# Nanobody Recognition of Outer Membrane Protein F

The target is Outer membrane protein F from Enterobacteriaceae, possibly one domain of it: MNKLGDGYGDNAEVWSLAAKYDANNIYAAMMYGETRNMTVLANDHFANKTQNFEAVVQYQFDFGLRPSLGYVYSKGKDLYARNGHKGVDADRVNYIEVGTWYYFNKNMNVYTAYKFNLLDKDDAAITDAATDDQFAVGIVYQF

The binder is a nanobody, numbered sequentially along its chain, with this starting sequence: QVQLQESGGGLVQAGGSLRLSCAASGNDISLMRMGWYRQAPGKEREFVAAIGALRLTDYADSVKGRFTISRDNAKNTVYLQMNSLKPEDTAVYYCASFSGLYWGQGTQVTVSS

Predicted structure:
Amino acid sequence: MNKLGDGYGDNAEVWSLAAKYDANNIYAAMMYGETRNMTVLANDHFANKTQNFEAVVQYQFDFGLRPSLGYVYSKGKDLYARNGHKGVDADRVNYIEVGTWYYFNKNMNVYTAYKFNLLDKDDAAITDAATDDQFAVGIVYQF
Amino acid sequence: QVQLQESGGGLVQAGGSLRLSCAASGNDISLMRMGWYRQAPGKEREFVAAIGALRLTDYADSVKGRFTISRDNAKNTVYLQMNSLKPEDTAVYYCASFSGLYWGQGTQVTVSS
């Protein structure tokens, strides 16, 4: 049973599917969700519906390395629709991320990550979304 | 089965800073892309910032350079550091999962001039 948030009206729907595996040093998750009348566009425009998917798999080596591979996707449906005119569908997010942590202990790690942006430029022009790749490195210390 | 609780909102003068927290319970969010959204009175909800499992980030143009999203997976928590606040940043701020599966109840941020 889907539970609508307050203030979304009768045709607002949110539903999702999720699966998680956490065993044998394998950490994996997959999530799919759809939203209606809940708009998330970078340029303050609305989508009548979004379809959102993400998946990730990671493996924890005993020596501290934890590689990760992920995929993140979102499609905006019926964008810019109005009276008498159907909208267009366009991807909002489409990328693969790869990276790894290295854990020295429970309190300290370093990480690196790279986003391979797969978003089509035609779609990005419609959704006003970024198409650039991204690289990150960092250090986490939990005292 | 993830519940999200935002905190850290309040009243602040323009130019000031606030740090919002989004504590998750019920399940681990470390593998999820998480984000912050905001809604000002009479306006549509808008994207603010997002952070992936590998800590790659995305920001709305209106907040780039002023806001920083981060996560602490050991505490199952996502943060939004908001600096150089402007009256235009006044809104209810929501924490949410990327899929739209989980949303918090929101925390009010009010920036006075």

The structures and the changes in binding described here were all computed, not measured in the laboratory.

## Trial 1: Leu56Trp

The predicted effect of Leu56Trp on target engagement was a large reduction relative to the starting design, which was kept. In CDR2, Leu56 had packed against the target's Ala113 and Lys115. Trp56 instead packed against Tyr95, Glu97 and Lys115 and hydrogen-bonded to Glu97. The binder shifted, and CDR1 lost contacts: Leu31 with Ala29 and Val56, and the backbone of Arg33 with Glu54. The larger indole was probably difficult to fit without disturbing these contacts.

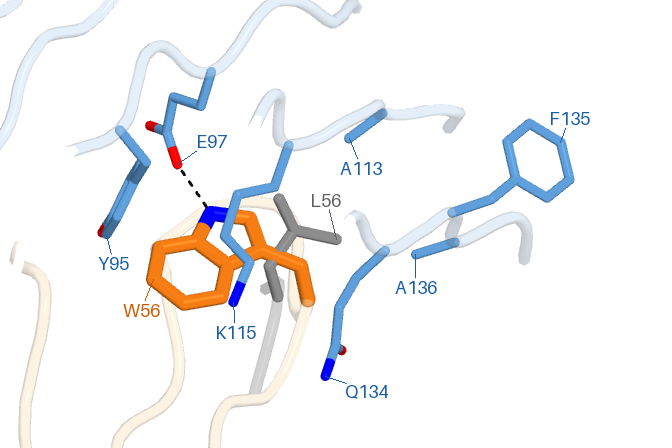
Leu56Trp in close-up, with the old side chain in gray, the new one in orange, and target residues including Glu97, Ala113 and Lys115 in blue. Dashes in these pictures mark polar contacts in a single prediction; only those that persist from model to model count as bonds in the text.

## Trial 2: Leu56Tyr + Thr57Ser

What was modeled here was Leu56Tyr + Thr57Ser, and the pair appeared to impair binding to the target severely; the starting design stayed in place. Before the change, Leu56 packed against the target's Ala113 and Lys115, while the backbone of neighboring Thr57 hydrogen-bonded to Gln134. With both mutations, no dependable bound arrangement emerged. There were therefore no new contacts to explain the result, and the two mutations could not be judged separately.

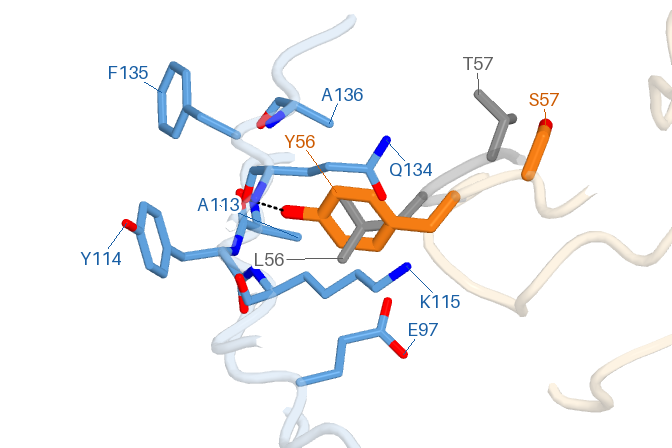
Leu56Tyr + Thr57Ser in CDR2, shown with target residues Ala113, Lys115 and Gln134.

## Trial 3: Ser99Ile

The Ser99Ile variant's predicted affinity for the target was lower than that of the best design so far, still the starting one, which was retained. Ser99, in CDR3, had made a backbone hydrogen bond to the target's Asn52. Ile99 packed against Met31 instead, and the binder shifted. Asn27 lost its hydrogen bond to Lys20, and Leu31 lost Ala29 and Val56. The added hydrophobic contact probably did not repay these losses.

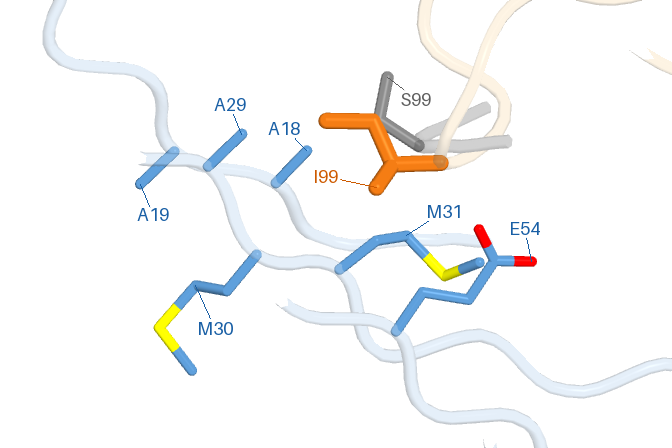
Ser99Ile in CDR3, with the old binder laid onto the new pose and target residues Ala29, Met31 and Glu54 drawn.

## Trial 4: Leu54Tyr + Phe98Leu

By prediction, Leu54Tyr + Phe98Leu appeared to compromise binding severely, so the starting design was kept again. In CDR2, Leu54 had packed among the target's Ser68, Glu97, Val98, Gly99, Trp101 and Ala113. Tyr54 kept most of these contacts and hydrogen-bonded to the backbone of Gly99 and Thr100. In CDR3, Phe98 had packed across Asn52, Glu54, Val72, Tyr73, Ser74 and Val93, whereas Leu98 packed only against Met31. Losing that broad aromatic contact may have contributed, but the two mutations came together and the whole binder shifted.

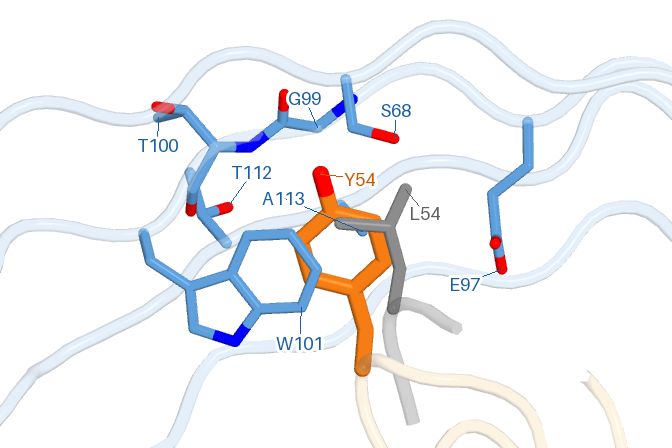
Leu54Tyr in CDR2, shown with target residues Glu97, Gly99, Thr100 and Trp101.

## Trial 5: Leu54Ile + Phe98Arg

The predicted effect of Leu54Ile + Phe98Arg on target engagement was an improvement relative to the starting design, and both mutations were carried forward. Ile54 kept its packing against the target's Glu97, Val98, Trp101 and Ala113. Arg98 replaced Phe98's broad contact with packing against Met31 and Glu54 and a salt bridge to Glu54. The binder shifted, and Leu101 gained Val14 and Gly33. The opposite charges of Arg98 and Glu54 offer a plausible reason, though neither mutation can be credited alone.

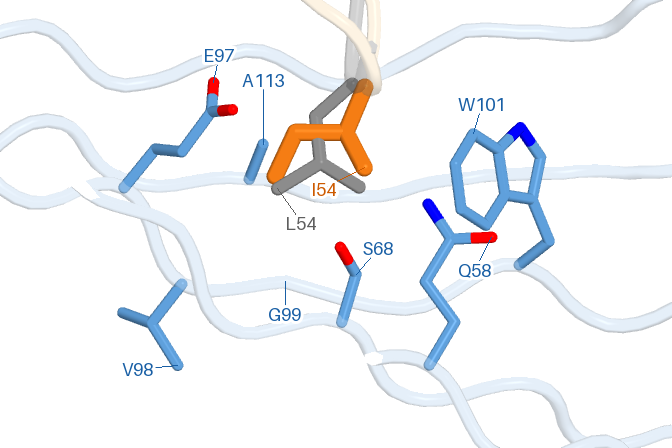
Leu54Ile in CDR2, shown with target residues Glu97, Val98, Trp101 and Ala113.

## Trial 6: Ile54Tyr + Asp58Ile

What was modeled in this trial was Ile54Tyr + Asp58Ile, and it appeared to impair binding to the target severely; the best design so far was unchanged. Tyr54 gained several contacts, including hydrogen bonds to the backbone of the target's Gly99 and Thr100. Nearby in CDR2, Asp58 had formed a salt bridge with Lys115, while Ile58 packed against Tyr95. The binder shifted, costing Leu31 its contacts with Ala29 and Val56. Loss of the charge pair is a plausible contributor, but the effects of the two mutations remained entangled.

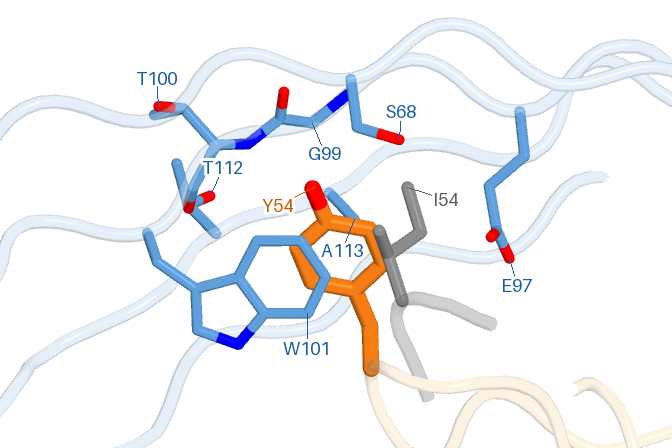
Ile54Tyr in CDR2, shown with target residues Ser68, Glu97, Gly99 and Thr100.

## Trial 7: Arg33Tyr

The Arg33Tyr variant's predicted affinity for the target was far lower than that of the best design so far, which was kept. In CDR1, Arg33 had hydrogen-bonded to the target's Tyr95 and packed against Val72, Val93 and Tyr95. Tyr33 hydrogen-bonded to Glu97 instead, while the backbone bond to Glu54 survived. In CDR3, however, Arg98 lost its packing against Met31 and Glu54 as well as its salt bridge to Glu54. That disruption next door probably outweighed the new hydrogen bond.

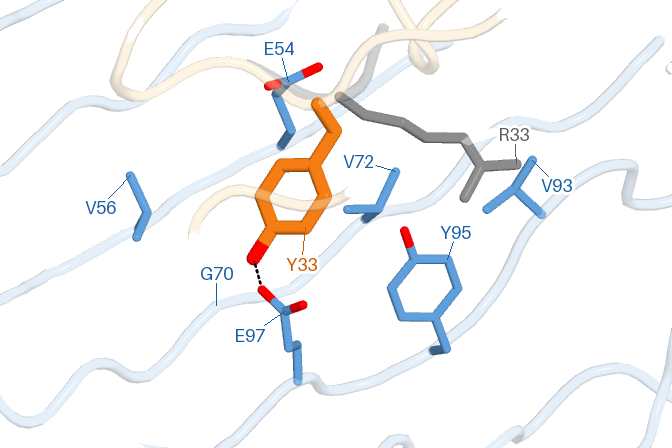
Arg33Tyr in CDR1, shown with target residues Glu54, Val72, Tyr95 and Glu97.

## Trial 8: Arg55Trp + Thr57Gln

By prediction, Arg55Trp + Thr57Gln appeared to compromise binding severely, and the best design so far stood. In CDR2, Arg55 had packed against the target's Tyr111; Trp55 kept that contact and added Val140. Thr57 had made a backbone hydrogen bond to Gln134, but Gln57 only grazed that residue. The binder shifted, and Leu31 and Arg33 lost CDR1 contacts. The lost backbone bond may have mattered, though the pairing prevents a firm assignment.

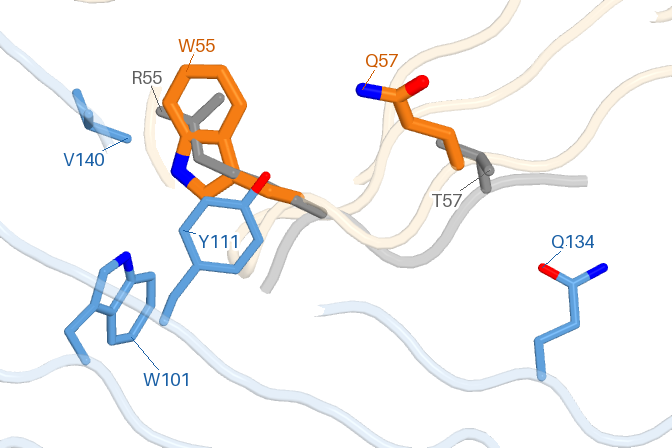
Arg55Trp + Thr57Gln in CDR2, shown with target residues Tyr111, Gln134 and Val140.

## Trial 9: Ser99Asp

The predicted effect of Ser99Asp on target engagement was comparable to that of the best design so far, so the mutation was not carried forward. Position 99, in CDR3, kept its backbone hydrogen bond to the target's Arg92. The new acidic side chain lay near Glu54, which carries the same charge. Retention of the backbone bond fits the neutral result, with the nearby like charge offering no evident benefit.

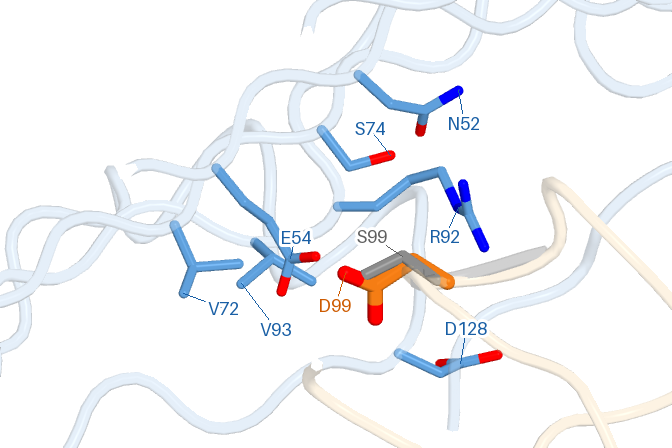
Ser99Asp in CDR3, shown with target residues Asn52, Glu54 and Arg92.

## Trial 10: Gly52Val + Arg55Trp

What was modeled next was Gly52Val + Arg55Trp, and it appeared to impair binding to the target severely; the best design so far remained. Gly52 had touched the target's Tyr95 and Glu97 only lightly, while Arg55 packed against Tyr111. Both positions lie in CDR2. The prediction gave no trustworthy placement for the double mutant, so its contacts cannot show whether one mutation or the combination was responsible.

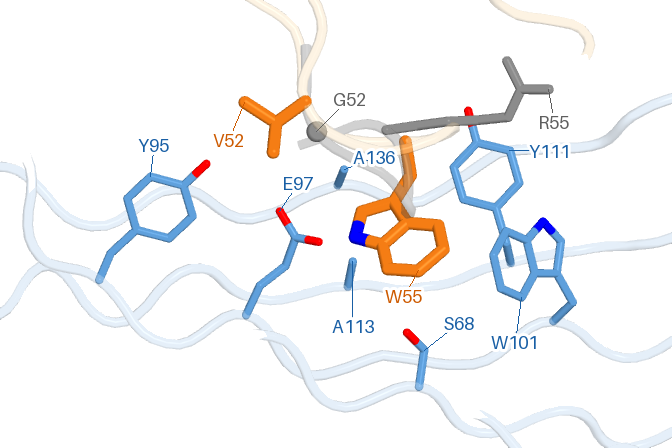
Gly52Val + Arg55Trp in CDR2, shown with target residues Tyr95, Glu97 and Tyr111.

## Trial 11: Ser99Glu + Leu101Asn

The Ser99Glu + Leu101Asn variant's predicted affinity for the target was far lower than that of the best design so far, which was retained. In CDR3, Ser99's backbone bond to the target's Arg92 gave way to a hydrogen bond between Glu99 and Tyr27. Leu101 had packed against Val14, Met31 and Gly33, but Asn101 made only light contacts. The binder also shifted, with losses at Leu31 and Arg33. This wider disruption is a likelier reason than any single lost contact.

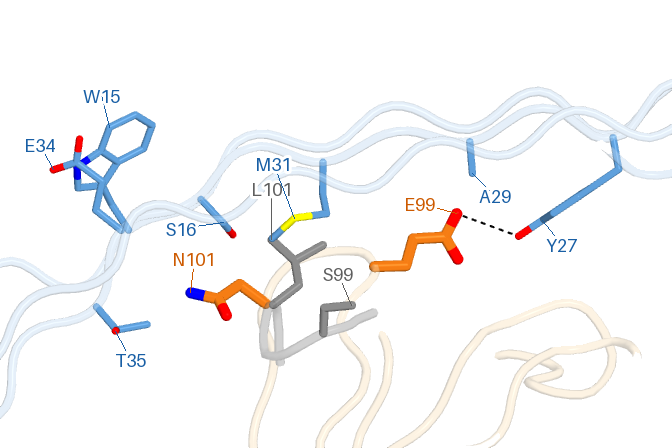
Ser99Glu + Leu101Asn in CDR3, with the old binder laid onto the new pose and target residues Ser16, Tyr27 and Met31 drawn.

## Trial 12: Arg98His

By prediction, Arg98His appeared to boost binding, and it was carried forward. His98, in CDR3, kept the packing against the target's Met31 and Glu54 but not the salt bridge to Glu54. Leu31, in CDR1, gained contacts with Ala28 and Gln58. The salt bridge was evidently not essential to the predicted interface. The smaller, aromatic histidine may simply have suited this site better.

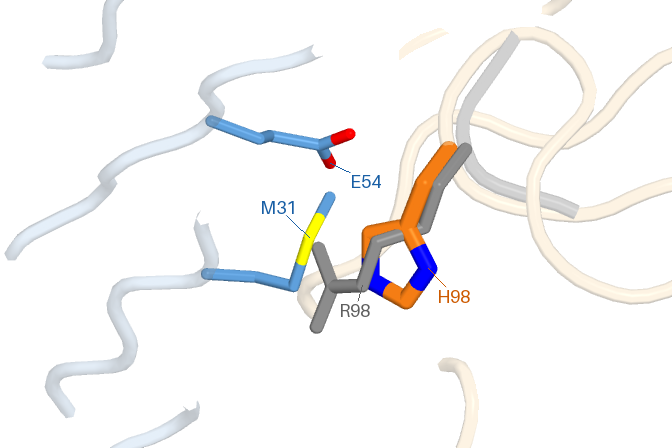
Arg98His in CDR3, shown with target residues Met31 and Glu54.

## Trial 13: Tyr102Phe

The predicted effect of Tyr102Phe on target engagement was negligible relative to the best design so far, which was kept. Tyr102, at the end of CDR3, had hydrogen-bonded to the target's Ser16. Phe102 has no hydroxyl group and packed against Val14 instead. The new hydrophobic contact probably offset the lost hydrogen bond.

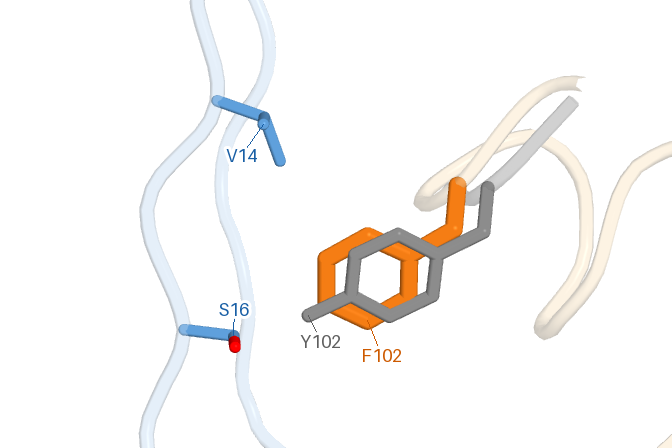
Tyr102Phe in CDR3, shown with target residues Val14 and Ser16.

## Trial 14: Ala53Thr + Ile54Leu

What was modeled here was Ala53Thr + Ile54Leu, and it appeared to leave binding to the target essentially unaffected; the best design so far stayed as it was. In CDR2, Thr53 made only light contacts, much as Ala53 had. Leu54 kept Ile54's packing against the target's Glu97, Val98, Trp101 and Ala113, adding Ser68 and Gly99. The similar size and hydrophobicity of leucine and isoleucine fit this result.

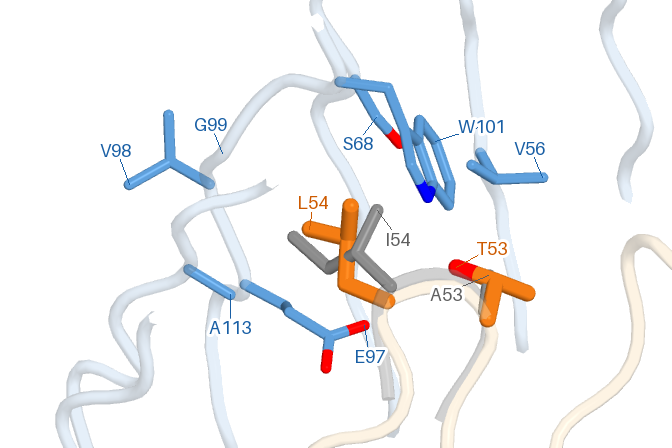
Ala53Thr + Ile54Leu in CDR2, shown with target residues Ser68, Val98, Trp101 and Ala113.

## Trial 15: Gly52Ser + Ile54Thr

The Gly52Ser + Ile54Thr variant's predicted affinity for the target was about the same as that of the best design so far, which was retained. Ser52 and Thr54, both in CDR2, each hydrogen-bonded to the target's Glu97. Thr54 kept packing against Glu97 and Trp101 but lost Val98 and Ala113. The new polar contacts probably compensated for the reduced hydrophobic packing.

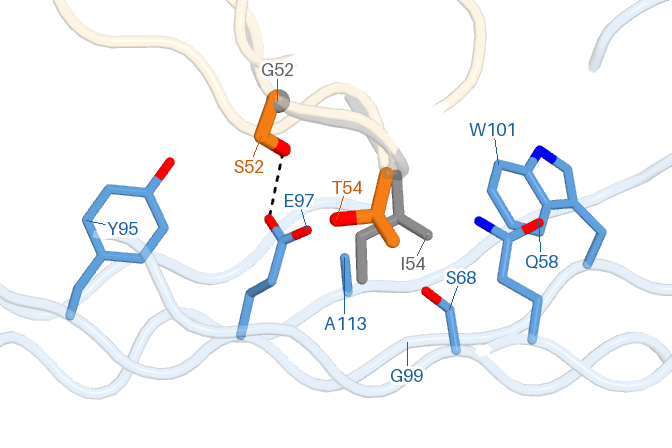
Gly52Ser + Ile54Thr in CDR2, shown with target residues Glu97, Trp101 and Ala113.

## Trial 16: Leu101Gly

By prediction, Leu101Gly appeared to be neutral, and the best design so far was unchanged. Leu101, in CDR3, had packed against the target's Val14, Met31 and Gly33; Gly101, lacking a side chain, only brushed Val14 and Ser16. Elsewhere, Met32 gained packing against Met31, and His98 gained a hydrogen bond to the backbone of Phe53. These gains may have balanced the loss.

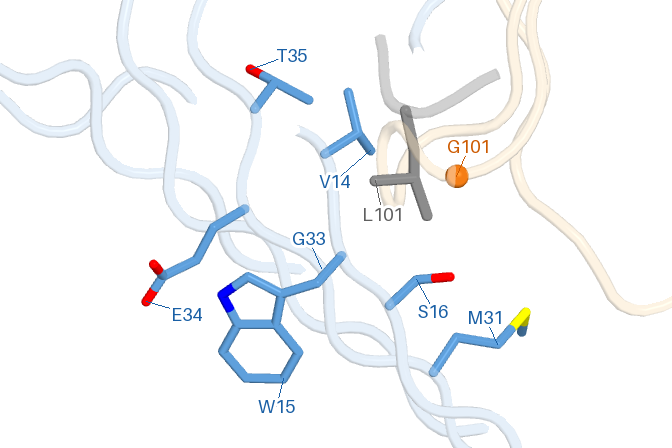
Leu101Gly in CDR3, shown with target residues Val14, Ser16, Met31 and Gly33.

## Trial 17: Leu56Tyr + Ser99Arg

The predicted effect of Leu56Tyr + Ser99Arg on target engagement was a large reduction relative to the best design so far, which was kept. Leu56, in CDR2, had packed among the target's Glu97, Ala113, Tyr114, Lys115 and Gln134, while Ser99, in CDR3, made a backbone hydrogen bond to Arg92. No reliable arrangement was predicted for the double mutant, leaving the cause unresolved.

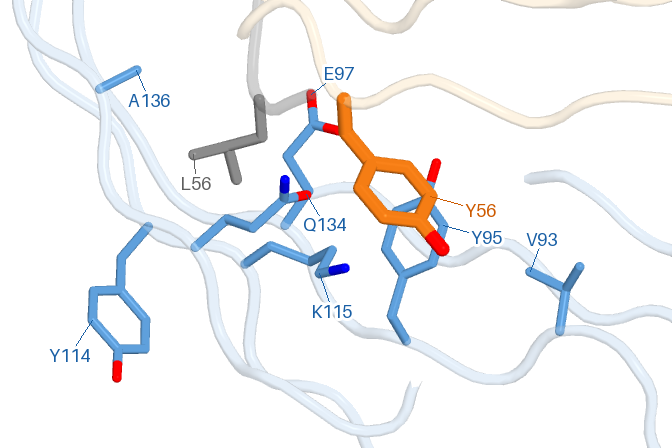
Leu56Tyr in CDR2, shown with target residues Glu97, Tyr114, Lys115 and Gln134.

## Trial 18: Ile54Pro

What was modeled in this trial was Ile54Pro, and it appeared to impair binding to the target severely; the best design so far was retained. Pro54, in CDR2, kept packing against the target's Glu97 and Trp101 but lost Val98 and Ala113. The binder shifted, and Leu31 lost Ala28 and Gln58. Proline's ring restricts the backbone, which may have prevented the loop from settling as before.

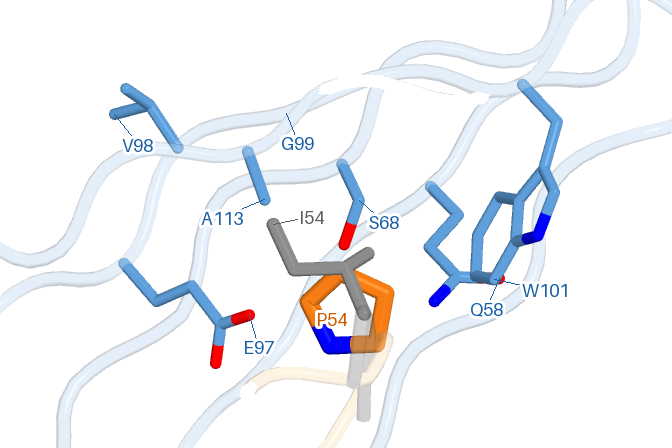
Ile54Pro in CDR2, shown with target residues Glu97, Val98, Trp101 and Ala113.

## The overall best design

The overall best design combined Leu54Ile and Phe98His relative to the start, and its predicted binding was better. Whether it binds in reality is unknown. Its sequence is: QVQLQESGGGLVQAGGSLRLSCAASGNDISLMRMGWYRQAPGKEREFVAAIGAIRLTDYADSVKGRFTISRDNAKNTVYLQMNSLKPEDTAVYYCASHSGLYWGQGTQVTVSS

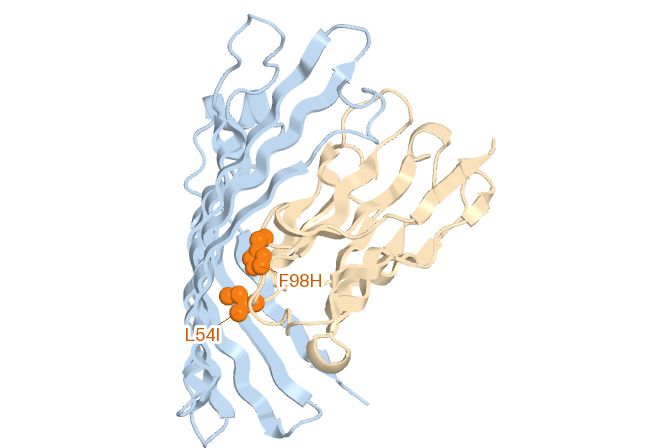
The whole final complex, with the target in pale blue, the binder in pale orange, and the side chains that differ from the start as orange spheres.

## What this target wants from a binder

The predictions favor a compact, unconstrained side chain at position 54, facing the target's Glu97 and Trp101. Isoleucine and leucine suited it, and threonine was tolerated alongside Gly52Ser. Proline was strongly unfavorable. Tyrosine failed twice despite extra contacts, though always with another mutation.

At position 56, they favor keeping leucine against Ala113 and Lys115. Tryptophan failed alone, and tyrosine failed in two pairs. Arg33 also merits keeping: its replacement by tyrosine was strongly unfavorable even though the backbone bond to Glu54 remained.

Position 98 favored histidine over arginine beside Met31 and Glu54, so a salt bridge there was not required. At position 99, serine or aspartate preserved the backbone bond to Arg92, while isoleucine was unfavorable. Glutamate and arginine were tested there only in failed pairs.

Positions 101 and 102 were more forgiving: glycine and phenylalanine, respectively, were neutral. The evidence is less certain for Arg55, Thr57 and Asp58, whose replacements failed only in combination; keeping them is the cautious choice.

Finally, added contacts alone did not ensure a better prediction. Several unfavorable mutations shifted the binder and cost Leu31 its packing against Ala29 and Val56. The predictions favor changes that leave this CDR1 anchor undisturbed.